# Substitutions in a nanobody against a polyhydroxyalkanoic acid system protein

The target is a polyhydroxyalkanoic acid system protein from Gammaproteobacteria. Its binding site is largely helical, with exposed aromatic and aliphatic side chains alongside charged ones.

Target sequence: MSQISVERSHSLGLETARAKVGALAEKLTRDYGVECRWEGDTLQFSRTGVDGRIEVGEDKVRVDATLGFFFSALSSQIEHEIEKKLDKALQA

Starting nanobody: QVQLVESGGGLVQAGGSLRLSCAASGRTSNIIQMGWFRQAPGKEREFVAAIRLRDGVTYYADSVKGRFTISRDNAKNTVYLQMNSLKPEDTAVYYCAALSLLPGGTGPPFALYWGQGTQVTVSS

In silico complex, binder last:
Amino acid sequence: MSQISVERSHSLGLETARAKVGALAEKLTRDYGVECRWEGDTLQFSRTGVDGRIEVGEDKVRVDATLGFFFSALSSQIEHEIEKKLDKALQA
Amino acid sequence: QVQLVESGGGLVQAGGSLRLSCAASGRTSNIIQMGWFRQAPGKEREFVAAIRLRDGVTYYADSVKGRFTISRDNAKNTVYLQMNSLKPEDTAVYYCAALSLLPGGTGPPFALYWGQGTQVTVSS
Repeated sequence: MSQISVERSHSLGLETARAKVGALAEKLTRDYGVECRWEGDTLQFSRTGVDGRIEVGEDKVRVDATLGFFFSALSSQIEHEIEKKLDKALQA
Repeated sequence: QVQLVESGGGLVQAGGSLRLSCAASGRTSNIIQMGWFRQAPGKEREFVAAIRLRDGVTYYADSVKGRFTISRDNAKNTVYLQMNSLKPEDTAVYYCAALSLLPGGTGPPFALYWGQGTQVTVSS
């Protein structure tokens, strides 16, 4: 299994950052079939072979994901995609 | 862009064997990994076995190690799952999966494709 951790700072504030992450979640559902669920300010996401979370704070967002064996060969590509999507979502 | 067709499922007594096949067609040149998942009624789909196509490295779920063998033909478009020493708990719909790289650009960098599934039923 492989682990991915990505963190980014932002100046959006919690409410705006949470809304941006919510919009990202809808896109992940459409593009990758990921199921998403909020628990407080943490978005849980999962699909077969991928589990993770997005923790939203006042000035930071952190993504942690665990990849099962079938997806571990793409760990770098998935991490890069997460970084790209998060950077785009957090644009002020 | 990739179609996967499973075959070889059926009814078998405990202790028996089955061989599943999965044929890939369409845009198969970008497939980097193929494998098998299974789903029993009321349960989540779970990983069974995978083979990385470039070098043939295999992976197995603990529950099937020593009993199941994944392999491929030399053309890389068909994978097989040899299932030996079958148990009633192996009863499930078995799905072929393929992981494909996509061209760079505006879309996602990879895609996951599924077959329609083939039923395996192991009677006691």

Residues are numbered sequentially along each chain, without an antibody numbering scheme. All structures and binding effects here were computed, and experiments might show something different.

At the start, the nanobody's three CDR loops and framework met target F69, F70 and F71, while CDR3 also reached target Y32, L74, I78 and E81. Each variant was compared with the baseline, the best design up to that point.

## Variant 1: Q33M

Binder Q33, in CDR1, rested against target F70. With methionine there, the model reported essentially unaltered binding. M33 touched the same ring and gained no other partner, so the substitution was set aside.

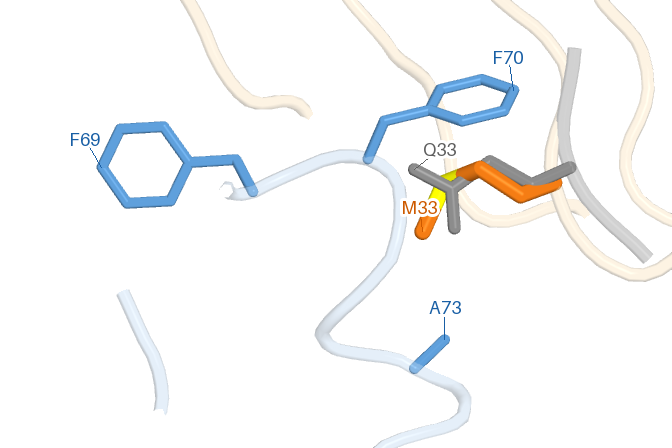
Q33M near target F69, F70 and A73, with the old side chain gray, the new one orange and target residues blue. The close-ups each come from a single predicted structure, whose polar contacts are dashed; the description keeps to bonds found in a majority of the models.

## Variant 2: P108L

Binder P108, in CDR3, lay against target Y32. Predicted affinity worsened with leucine. L108 kept that contact and added a backbone hydrogen bond to Y32, but binder F110 traded target Y32 for F71. Losing proline's rigidity may have cost more than the bond returned.

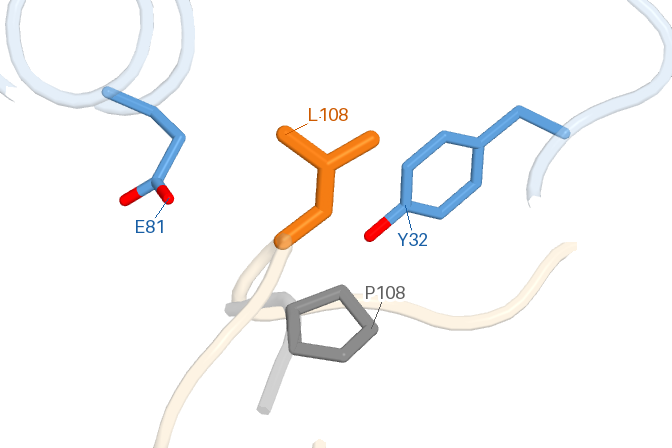
P108L with target Y32 and E81.

## Variant 3: G35L

Binder G35, in CDR1, only grazed target F70. Leucine severely compromised the computed affinity, and the model could not place the binder reliably. There was probably too little room for a bulky side chain beside F70.

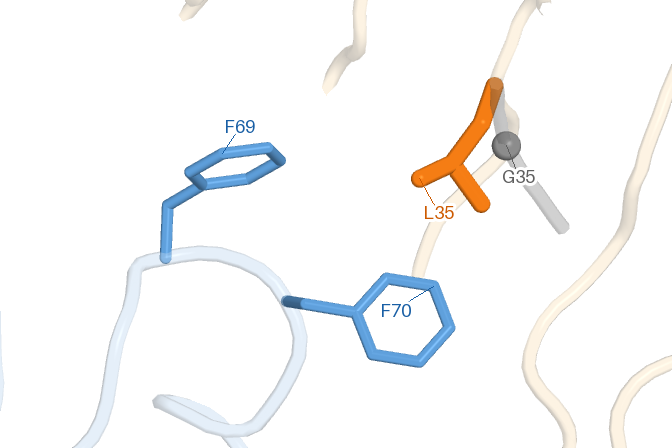
G35L with target F69 and F70.

## Variant 4: G105Y

Binder G105, in CDR3, had no lasting contact with the target. With tyrosine in place, the binder was predicted to underperform the baseline. Y105 found no consistent partner either, so the contacts left the loss unexplained.

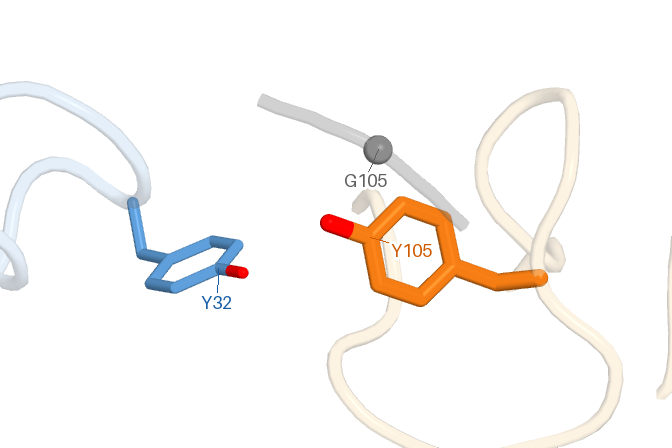
G105Y near target Y32, with the old binder laid onto the new pose.

## Variant 5: P109I

Binder P109, in CDR3, touched only target E81. Introducing isoleucine raised the predicted affinity. I109 kept E81, reached Q77 and I78, and formed a backbone hydrogen bond to target Y32, while binder F110 gained target F71. The branched side chain likely filled the surface along this helix better than proline had. P109I entered the baseline.

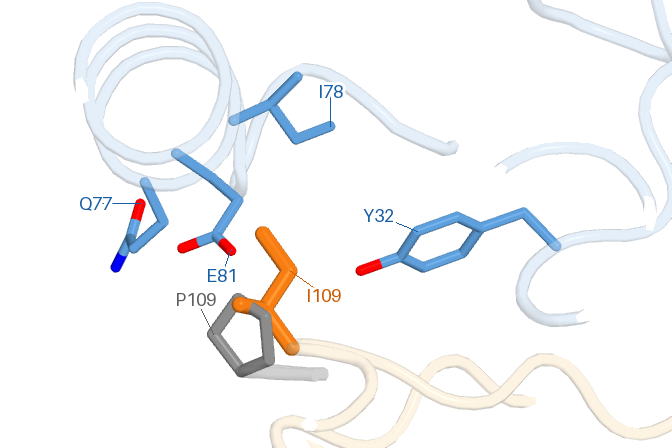
P109I with target Y32, Q77, I78 and E81.

## Variant 6: Q33M

In the new baseline, binder Q33 touched target F70 and hydrogen-bonded to the backbone of F69 and F70. The methionine variant was predicted to bind more tightly. M33 gave up those bonds but contacted both F70 and A73, and was carried forward.

The same substitution had been neutral earlier. P109I may have shifted the fit enough to bring A73 within reach, a reason to retest a neutral substitution after the interface changes.

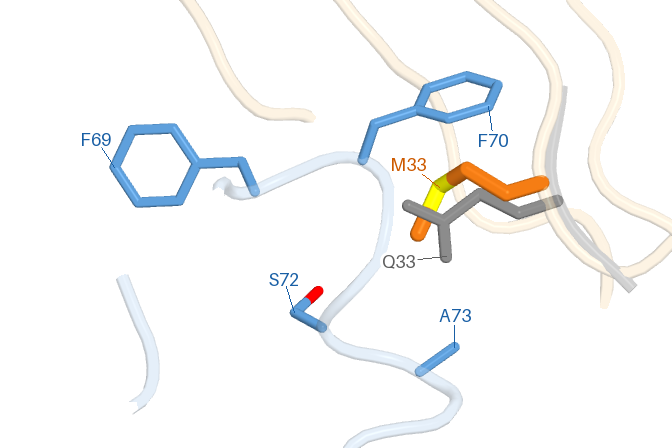
Q33M with target F69, F70, S72 and A73.

## Variant 7: L101Q

Binder L101, in CDR3, brushed target L74. For glutamine, the model reported greatly impaired binding and gave no dependable arrangement of the complex. So slight a contact hardly explained the loss, though leucine may have supported the loop or sheltered the nonpolar patch.

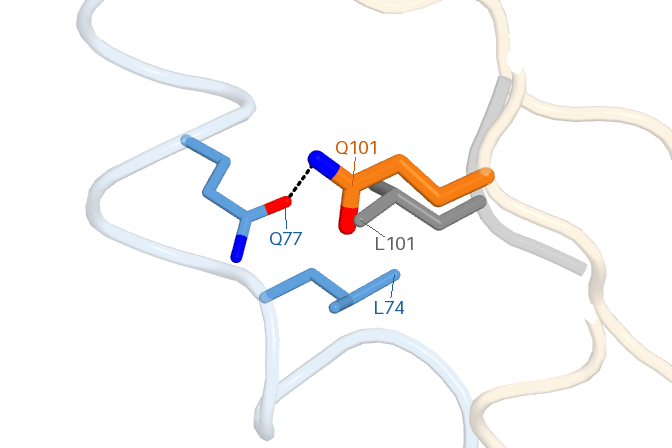
L101Q with target L74 and Q77.

## Variant 8: T106N

Binder T106, in CDR3, made a backbone hydrogen bond to target K27. Predicted affinity fell sharply with asparagine, and the binder's placement became uncertain. Asparagine has the same backbone atoms, so threonine's branched side chain may have mattered by shaping the loop.

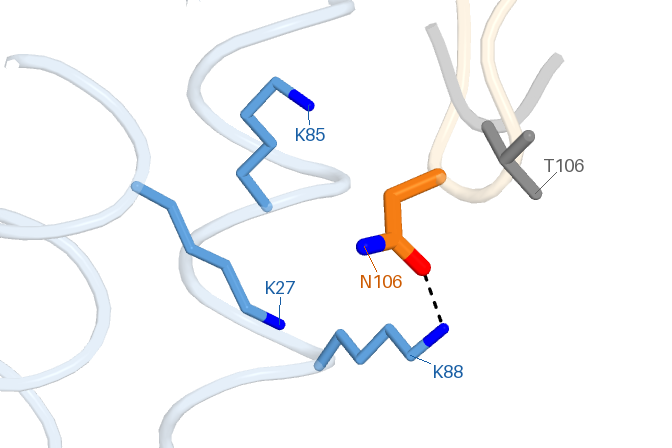
T106N with target K27, K85 and K88.

## Variant 9: L112N

Binder L112, in CDR3, sat against target F70. Asparagine left the computed affinity badly compromised, with no trustworthy model of the complex. The two side chains are similar in size, which suggested that a polar amide was unwelcome against this ring.

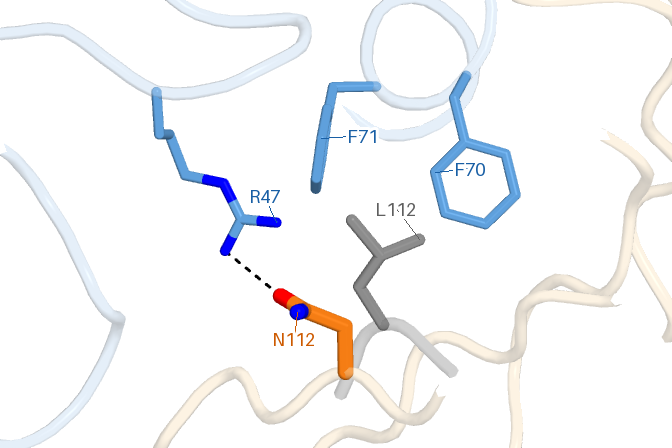
L112N with target R47, F70 and F71.

## Variant 10: F110Y

Binder F110, in CDR3, nestled among target Y32, F71, L74 and I78. With tyrosine, the binder was predicted to fall far short of the baseline, and its position was unresolved. The added hydroxyl probably lacked either space or a hydrogen-bond partner in this hydrophobic pocket.

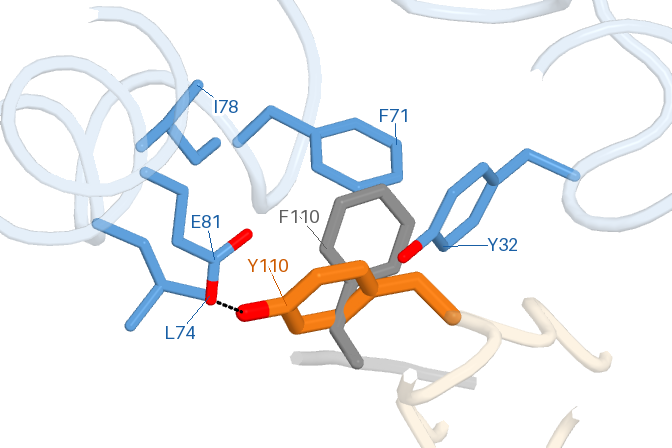
F110Y with target Y32, F71, L74, I78 and E81.

## Variant 11: I109G

Binder I109 contacted target Q77, I78 and E81, and its backbone bonded to Y32. Introducing glycine greatly lowered the predicted affinity. G109 held no stable contact, and binder T106, P108 and F110 lost target K27, D31 and Y32, respectively. The isoleucine side chain seemed to have anchored this whole stretch of CDR3.

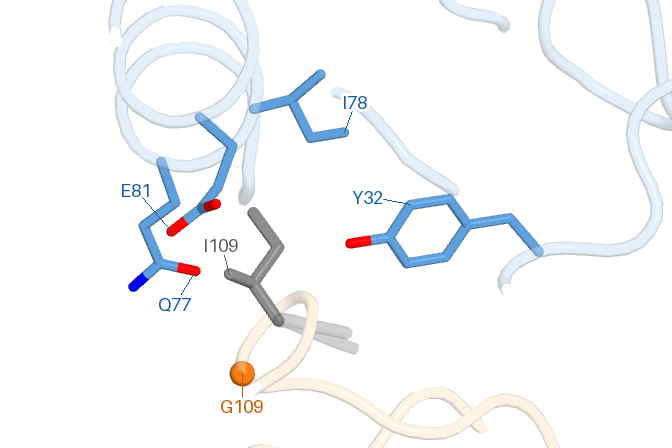
I109G with target Y32, Q77, I78 and E81.

## Variant 12: P108G

Binder P108 now lay against target D31 and Y32. The glycine variant was predicted to bind far more loosely. G108 only skimmed Y32, and the bond from binder T106 to target K27 disappeared. Since both leucine and glycine fared worse here, proline's ring probably helped hold the loop in shape.

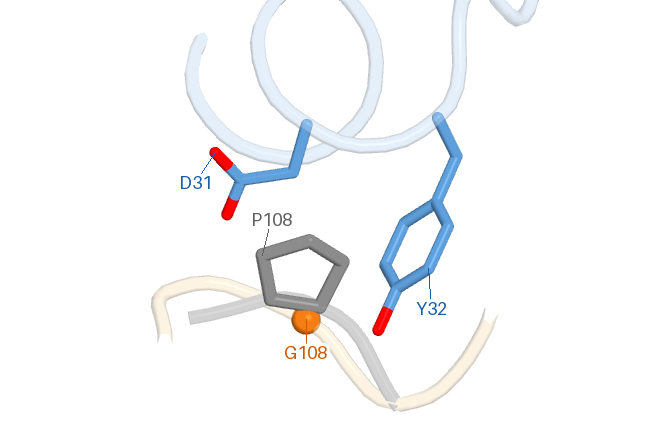
P108G with target D31 and Y32.

## Variant 13: M33A

Binder M33 spanned target F70 and A73. For alanine, the model reported heavily impaired binding and could not settle on a bound orientation. Glutamine and methionine had both reached F70, and a lone methyl group was probably too short to replace them.

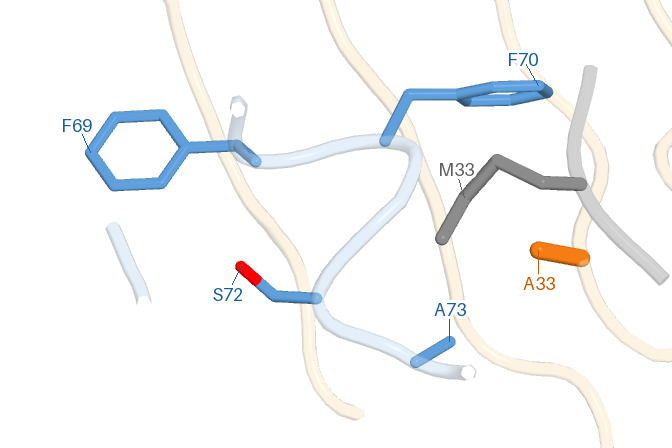
M33A with target F69, F70, S72 and A73.

## Variant 14: Y59I

Binder Y59, in CDR2, leaned on target F69. Predicted affinity was much worse with isoleucine, and no convincing complex emerged. Hydrophobicity alone was apparently insufficient, perhaps because F69 needed the breadth and reach of an aromatic partner.

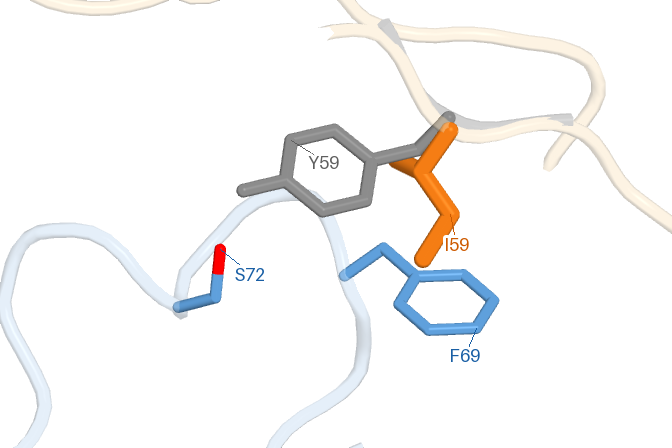
Y59I near target F69 and S72, with the variant laid onto the earlier design's pose.

## Variant 15: I109V

Binder I109 lay along target Q77, I78 and E81, with its backbone bond to Y32. Valine, one carbon smaller, compromised the computed affinity. V109 kept Y32 and E81 but lost Q77 and I78, and binder T106 released target K27. Valine was likely too short to fill the space.

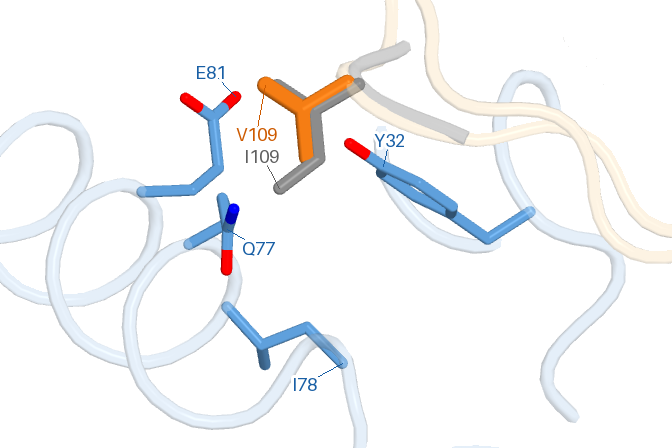
I109V with target Y32, Q77, I78 and E81.

## Variant 16: I109L

Binder I109, with those same contacts, was next replaced by its isomer leucine. This variant was predicted to underperform the baseline. L109 kept Y32, Q77 and I78 but lost E81. Binder T106 also lost target K27, and binder W114 lost target T48. Together with valine, this suggested that both length and branch position mattered.

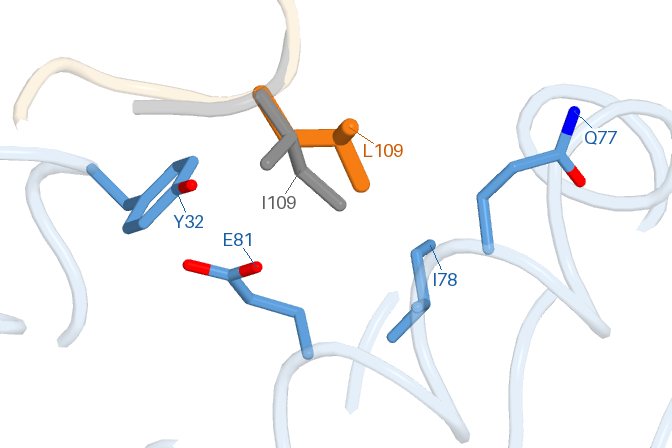
I109L with target Y32, Q77, I78 and E81.

## Variant 17: L112V

In the baseline, binder L112 touched only target F70. Introducing valine raised the predicted affinity. V112 contacted both F70 and F71, although binder A50 lost F70. A compact side chain that stayed nonpolar, unlike asparagine, may have let the loop settle against both rings. The substitution was kept.

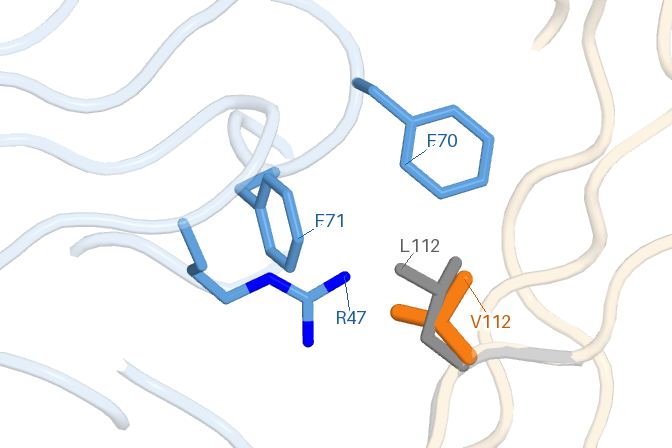
L112V with target R47, F70 and F71.

## The resulting design

The best design overall combined Q33M, P109I and L112V, and its predicted binding was far better than that of the starting nanobody. Its interface was modelled with confidence and included a hydrogen bond from binder Y59 to target S72.

Final sequence: QVQLVESGGGLVQAGGSLRLSCAASGRTSNIIMMGWFRQAPGKEREFVAAIRLRDGVTYYADSVKGRFTISRDNAKNTVYLQMNSLKPEDTAVYYCAALSLLPGGTGPIFAVYWGQGTQVTVSS

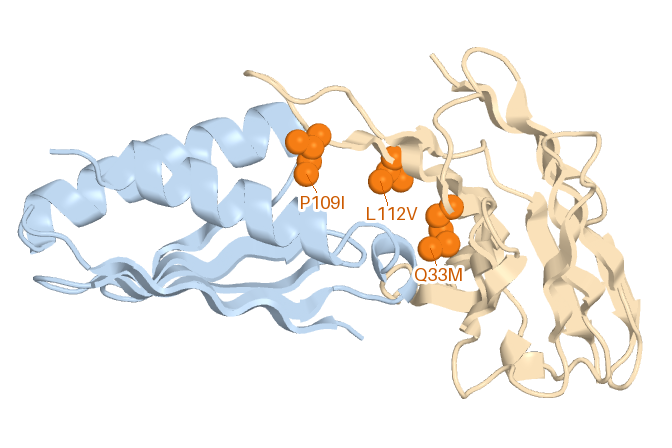
The final complex, with the target pale blue, the binder pale orange and the side chains that differ from the start as orange spheres.

## What this target wants from a binder

The predictions favored a close, nonpolar fit around target F69, F70 and F71. On the binder, that meant a long methionine at 33, a compact valine at 112, an aromatic tyrosine at 59 and glycine at 35. Binder I32, F37, F47, A97, L99 and W114 also contributed contacts but were never varied.

In CDR3, the predictions favored phenylalanine at 110 for the pocket formed by target Y32, F71, L74 and I78, and isoleucine at 109 to span target Q77, I78 and E81. Proline at 108 and threonine at 106 were preferred, probably because they positioned the loop against target K27, D31 and Y32.

The models argued against added polarity at binder positions 101, 110 and 112, bulk at 35 and 105, and stripping the side chains from 33, 108 and 109. Even among similar hydrophobic residues, one carbon or a shifted branch changed the predicted binding.